# A minibinder on the strands and loops of a copper ion binding protein

The surface covered by this binder was a patch of strands and neighbouring loops on a copper ion binding protein from Actinomycetes. It mixed small alanine side chains with acidic aspartates and an aromatic tyrosine. The binder was a 76-residue miniprotein.

Target sequence: MRGVRNRLPGRIVEPPSAASSTAPPSGTSQSLTITIKDFGYQGPVSVSPGAKITVKNEDTQAHTVTSDDGKAFDAAVDGAGGTVQFTAPTTPGSYPYHCAYHSNMHGTLVVK

Starting binder sequence: GSIPEKVARGAKLALAKVGFEGVTILEAEEIKETLNHVAYAVIFEDKDGQKRNFMFIQDKNDPDKVFAASNPEPIS

The predicted pose of the binder on its target:
């Protein structure tokens, strides 16, 4: 008396390949904001050409973001939480800047 | 006086932003110029008669656009 053995082939049907996964966008939380605090600049190292940059000033004194070349940008911002916007240069490059009125404040804006 | 009216008005506007109203501008001297701004050193008398100094920055294209670049401090 021979029973038929159940047959369960362990064959895996391969699904069609779907390459639709895109890496999530890079969460660059570096906004286009330069924050001034304690007579120092904090913020993005690089921006796109022509980007609008916000300067946020946490010091009580007004400050500037003034390019060292004296031509590319010169934005003044009120103290005590003041903000101003300026437009980054359209020519890619490295743009050192300073506060025109507080001589030890320096930063660099890279346009690329 | 020799203080230009635009500069005296600008000084008063900057002082109002930092809580000083009813002031008398006594002296203003240009100390620096940048691409868009001029900075002034100012001596003023507050409404209580106390002489103080401060520095403000004035936009070259809009004289009413001003910024208080130092805290007003008493002069002895």

At the start, binder residues T34, L35, N36 and H37 gathered around target D74, while binder K32, A39, M55 and I57 lay against target Y101. Binder F67 covered target A76, V77 and D78, binder K17 formed a salt bridge with that same D78, and binder A68 shared a backbone hydrogen bond with target A62.

All structures and outcomes here were computed from predicted complexes, not measured. Each candidate added mutations to the working design, meaning the best binder so far.

## The binder's sheet and the target's Y101 loop

The first candidate combined M55P and N71P. With these in place, predicted binding was stronger than for the starting design. Binder M55 had rested on target Y101, and N71 had grazed target T60 and Q61, yet neither proline made a lasting contact. Proline restricts the backbone, which may have mattered, but the contacts did not explain the gain. Both mutations were carried forward.

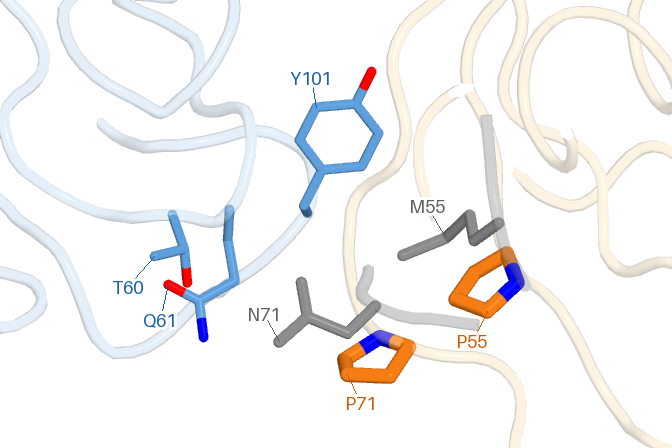
M55P and N71P beside target T60, Q61 and Y101, with old side chains gray, new ones orange and target residues blue. Each close-up shows one of several predicted models, with close polar atoms joined by dashes; the text follows the consensus of the predictions, so the two can differ.

What K32N and I57V did to predicted binding was weaken it. In the working design, binder K32 lightly touched target H98 and A100, whereas the shorter asparagine brushed only A100. Valine at binder position 57 still met target Y101. Reduced reach at either position was a plausible cause, and the pair was dropped.

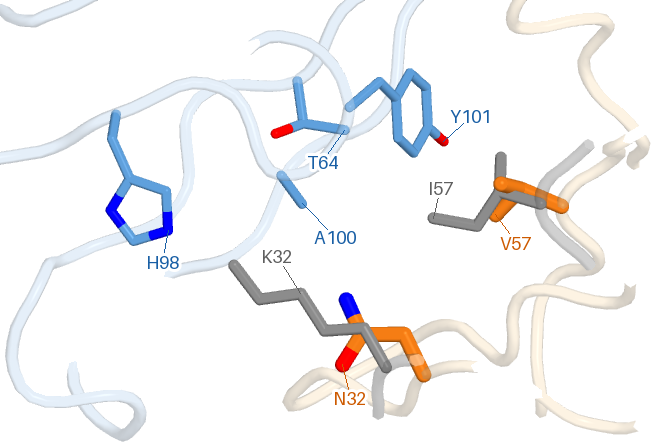
K32N and I57V near target T64, H98, A100 and Y101.

## The rim around target K71 and the face of A100 and Y101

The interaction modelled for the L35I and I57V variant lost much of the working design's strength. Binder L35 had nestled against target K71, F73 and D74. Isoleucine kept the backbone hydrogen bond to target D74 but touched G70 in place of F73, while V57 stayed on target Y101. Since I57V also appeared in the previous, milder loss, the changed branching at position 35 was a reasonable suspect.

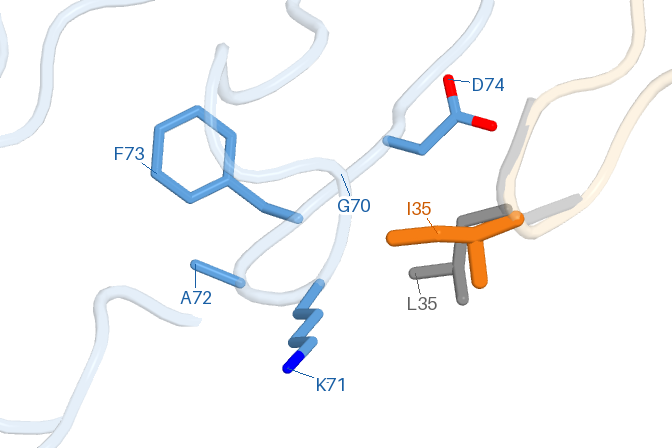
L35I among target residues G70 to D74, with the old binder laid onto the new pose.

In terms of predicted binding, L35A with A69E was a long step backward. Binder L35 had covered target K71, F73 and D74, and A69 had lain against target Y101. The variant could not be placed reliably, so its contacts were unknown. Removing a hydrophobic side chain and pushing a charge toward an aromatic ring could each have been costly.

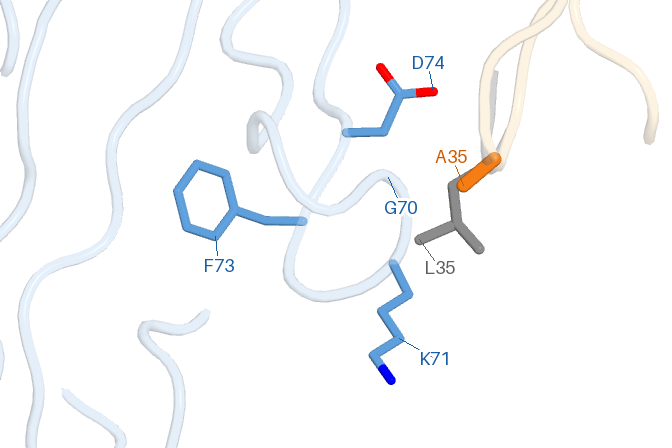
L35A beside target G70, K71, F73 and D74.

What K32F and A39V did, basically, was give predicted binding a large boost. Phenylalanine settled against target A100, which the lysine had only skimmed, and valine just reached target Y101, where alanine had made no stable contact. Binder P55 also took over from I57 against that tyrosine. Better nonpolar coverage of this target loop was a likely explanation, though neither mutation was tested alone. Both entered the working design.

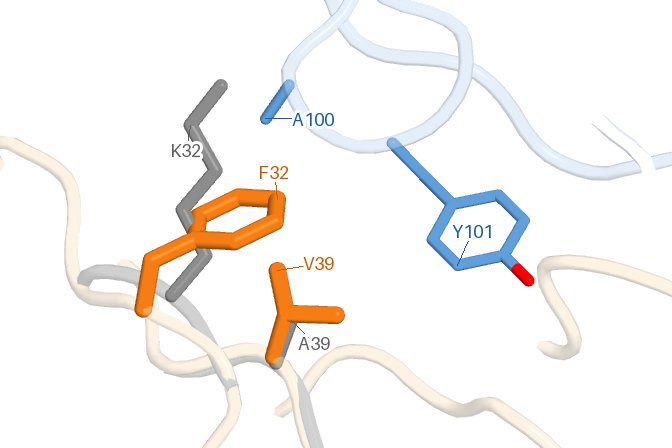
K32F and A39V at target A100 and Y101, with the old binder laid onto the new pose.

With L35Y and H37L in place, computed binding was far weaker than for the working design. Tyrosine retained target K71 and the backbone bond to D74 but stopped packing against F73 and D74. Binder H37 had hydrogen-bonded to target D74 and lain along A75 and A76. Leucine touched target T64, D74 and A76, but its side chain could offer no hydrogen bond. The binder shifted, and new packing of its I31 and V39 against target Y101 evidently did not compensate.

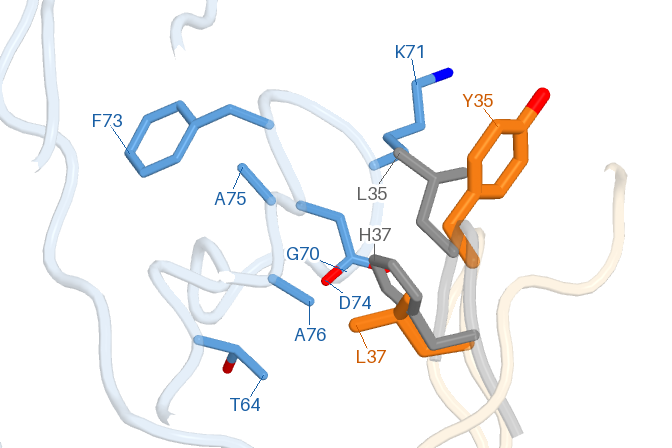
L35Y and H37L with target T64, K71 and F73 to A76.

The effect of L35F and A69F was to weaken predicted binding sharply. Binder F69 reached target A62, T64 and H102 as well as Y101, and kept its backbone bond to H102. However, F35 held only its backbone bond to target D74, losing the leucine's packing, and binder T34 left target T66. Wider contact in one place apparently could not replace a close fit in another.

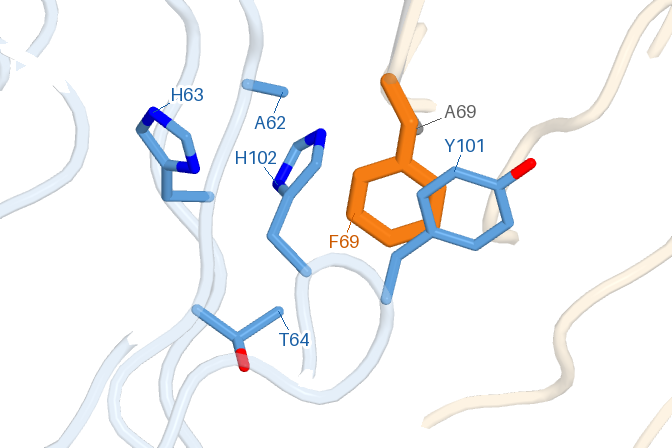
A69F among target A62, H63, T64, Y101 and H102.

The F32W and S70I variant made a modelled interaction far weaker than the working design's. Tryptophan lay on target A100, as phenylalanine had. Binder S70 had grazed target Q61 and Y101, and isoleucine pressed more fully on the tyrosine, as did binder V39. The binder also moved on the target, suggesting that the added bulk disturbed its seating.

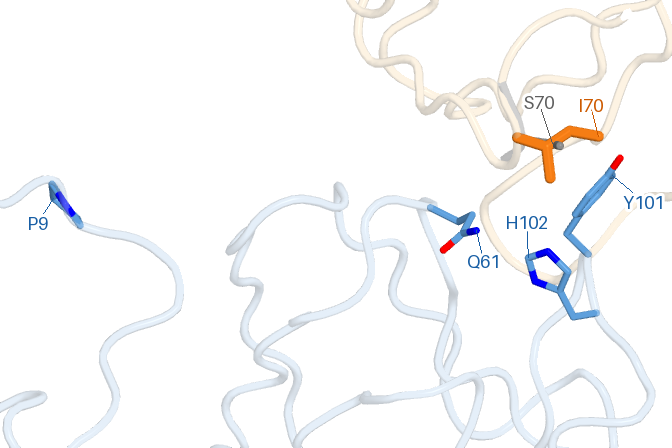
S70I near target P9, Q61, Y101 and H102.

In terms of computed binding, F32K with A41S was an improvement over the working design. The restored lysine lay against target A100 and added a hydrogen bond to target H98, a combination suited to its long carbon chain and amine tip. Binder I31 and V39 now both rested on target Y101. Position 41 had no persistent target contact before or after, so any contribution from serine was probably indirect. Both mutations were kept.

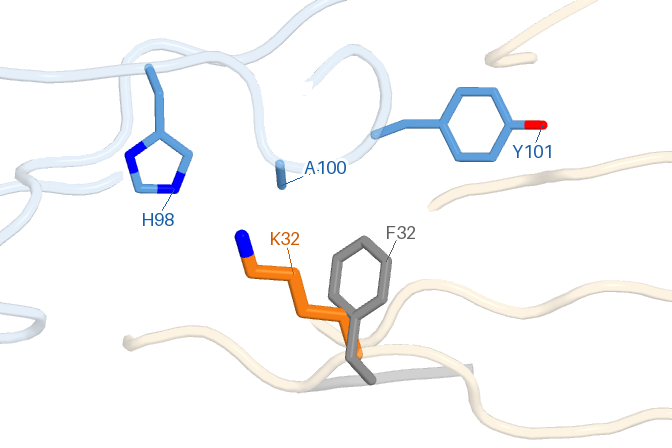
F32K beside target H98, A100 and Y101.

## The aspartates D74 and D78 and their surroundings on the target

What N36K and F67N did, in essence, was reduce predicted binding. Lysine preserved the binder's backbone bond to target D74 but lost the asparagine's side-chain bond to that residue's backbone. Binder F67 had spanned target A62, A76, V77 and D78; asparagine kept A62 and hydrogen-bonded to D78. That polar link seemed too little to repay the losses.

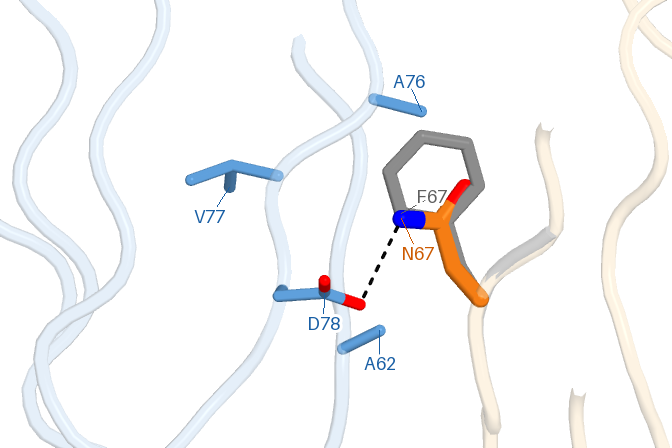
F67N facing target A62, A76, V77 and D78.

With T34Q and V39L in place, binding was predicted to be much weaker. Binder T34 had touched target T66 and hydrogen-bonded to D74, and glutamine gave up both for target A100. Leucine kept target Y101 but lost the valine's contact with A100. Binder I31 and K32 also lost their holds on that loop, perhaps crowded out by the longer side chains.

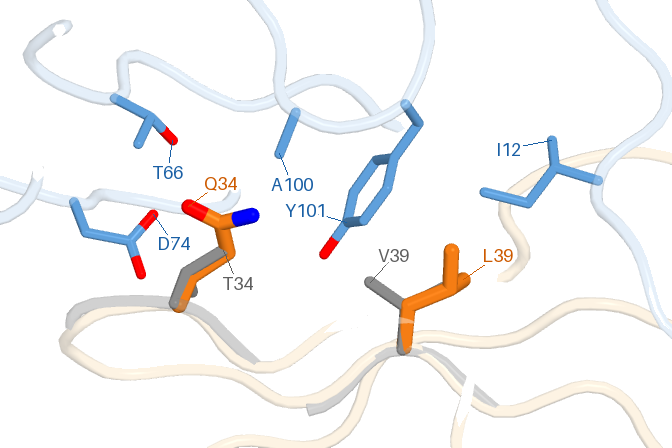
T34Q and V39L near target T66, D74, A100 and Y101, with the old binder laid onto the new pose.

V39A and P55M restored starting residues, and what they did to modelled binding was weaken it greatly. Both positions still met target Y101, but alanine no longer reached A100. Binder K32 traded its bond to target H98 for one to the A100 backbone. Binder K32 and I57 replaced I31 on the tyrosine, and T34 left target T66. Valine, proline or both thus seemed to help arrange their neighbours.

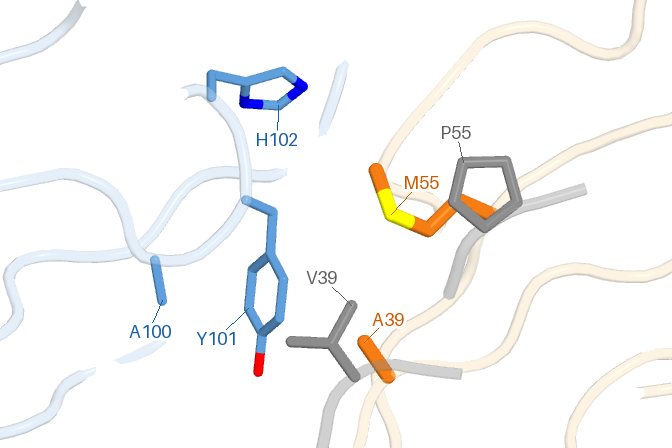
V39A and P55M beside target A100, Y101 and H102.

The interaction predicted for H37S with A69S lost a great deal of strength against the working design. Binder S37 only brushed target D74, without the histidine's hydrogen bond or its packing along A75 and A76. Binder S69 stayed on target Y101 but lost the backbone bond to H102, and binder I31 slipped off the tyrosine. Serine, although polar, was probably too short to stand in for histidine.

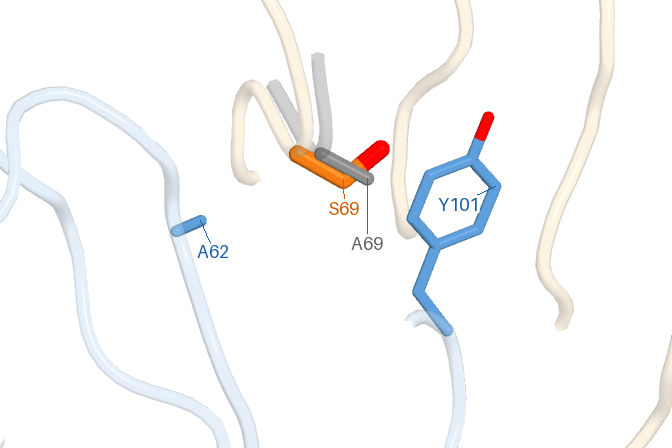
A69S with target A62 and Y101.

For expected binding, K17M with T34R was a step backward. Uncharged methionine could not keep the salt bridge to target D78 and hardly reached it. Arginine stayed on target T66 but hydrogen-bonded to H98 instead of D74, while binder K32 lost target H98 and A100, possibly through competition between the positive side chains. Binder H37 gained a backbone bond to target D74, evidently not enough to offset this.

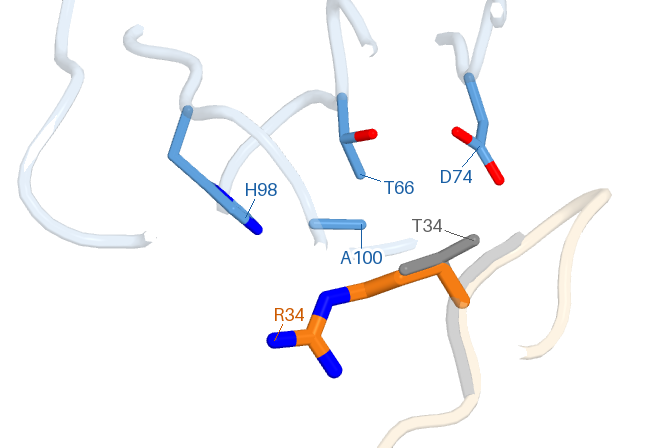
T34R among target T66, D74, H98 and A100, with the old binder laid onto the new pose.

Put simply, H37R and F67Y reduced predicted binding severely. Binder H37 and F67 had together covered the target from D74 to D78. No dependable arrangement emerged for the variant, so any explanation remained tentative: arginine may have been too long, or the tyrosine hydroxyl poorly accommodated.

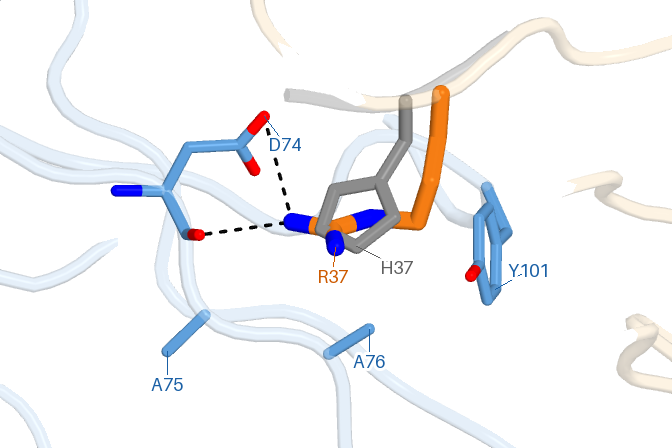
H37R near target D74, A75, A76 and Y101.

## The target loops bearing A62 and Y101

With P55I and P71N in place, computed binding was about the same as for the working design, which was retained. Isoleucine lay against target Y101 as proline had, and position 71 still skimmed target Q61. The prolines therefore did not appear essential.

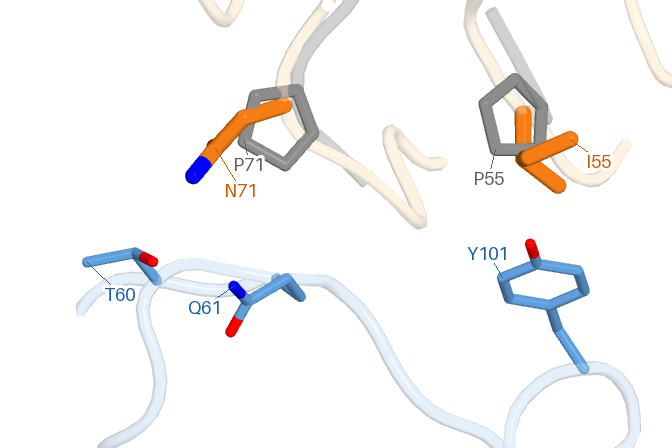
P55I and P71N beside target T60, Q61 and Y101.

What K32S and V39F did to expected binding was weaken it substantially. Serine lost the lysine's bond to target H98 and its contact with A100. Phenylalanine covered target A100 and Y101, as valine had, but binder I31 lost the tyrosine. Too little reach at position 32, too much bulk at 39, or both could have accounted for this.

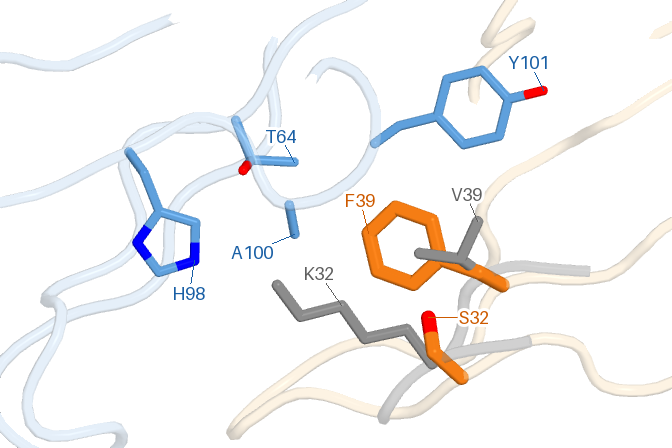
K32S and V39F near target T64, H98, A100 and Y101.

The modelled interaction of the F67L and A68N variant lost strength against the working design. Leucine touched the same target residues as phenylalanine, and N68 kept the backbone bond to target A62. Elsewhere, binder L35 lost target F73. The local contacts explained little, though leucine may have covered the patch less fully than a flat ring.

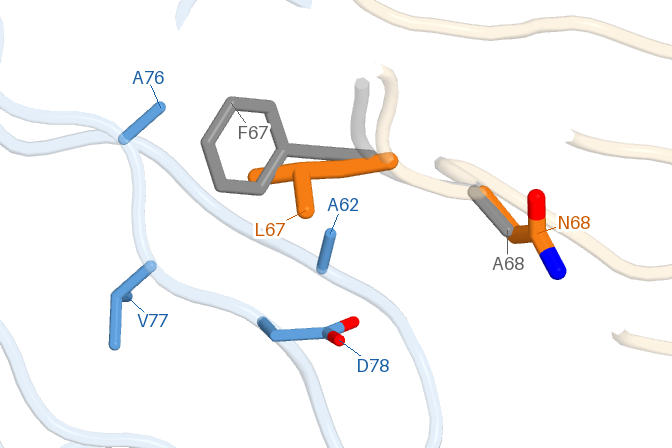
F67L and A68N facing target A62, A76, V77 and D78.

## The whole interface

The best design overall was the one produced by F32K and A41S. It differed from the start by A39V, A41S, M55P and N71P, since position 32 had returned to lysine. Its interface was confidently modelled, and its predicted binding was far stronger than the starting design's.

Final binder sequence: GSIPEKVARGAKLALAKVGFEGVTILEAEEIKETLNHVVYSVIFEDKDGQKRNFPFIQDKNDPDKVFAASPPEPIS

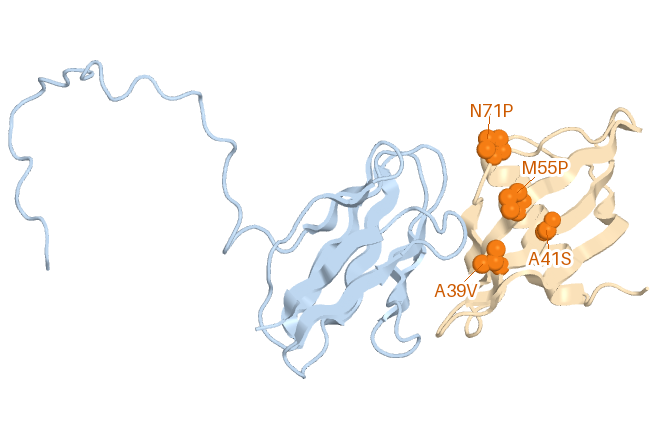
The final complex, with the target pale blue, the binder pale orange and side chains that differ from the start as orange spheres.

Because mutations came in pairs, preferences at single positions remained inferences. Around target D74, the predictions favored the binder's T34, N36 and H37 as hydrogen-bonding partners, with leucine at 35 fitted against target K71 and F73. Near target D78, they favored a positive charge at binder position 17 and phenylalanine at 67. Alanines at binder positions 68 and 69 sufficed for backbone bonds to target A62 and H102.

Over target A100 and Y101, the predictions favored moderate nonpolar side chains: valine at binder position 39 and proline or isoleucine at 55, supported by I31, with lysine at 32 reaching target H98. They disfavored candidates that replaced L35 or H37, lengthened T34, put a short polar residue at 32, or went larger than valine at 39. Extra bulk or new contacts generally did not pay when the hydrogen bonds and close packing around target D74 were given up.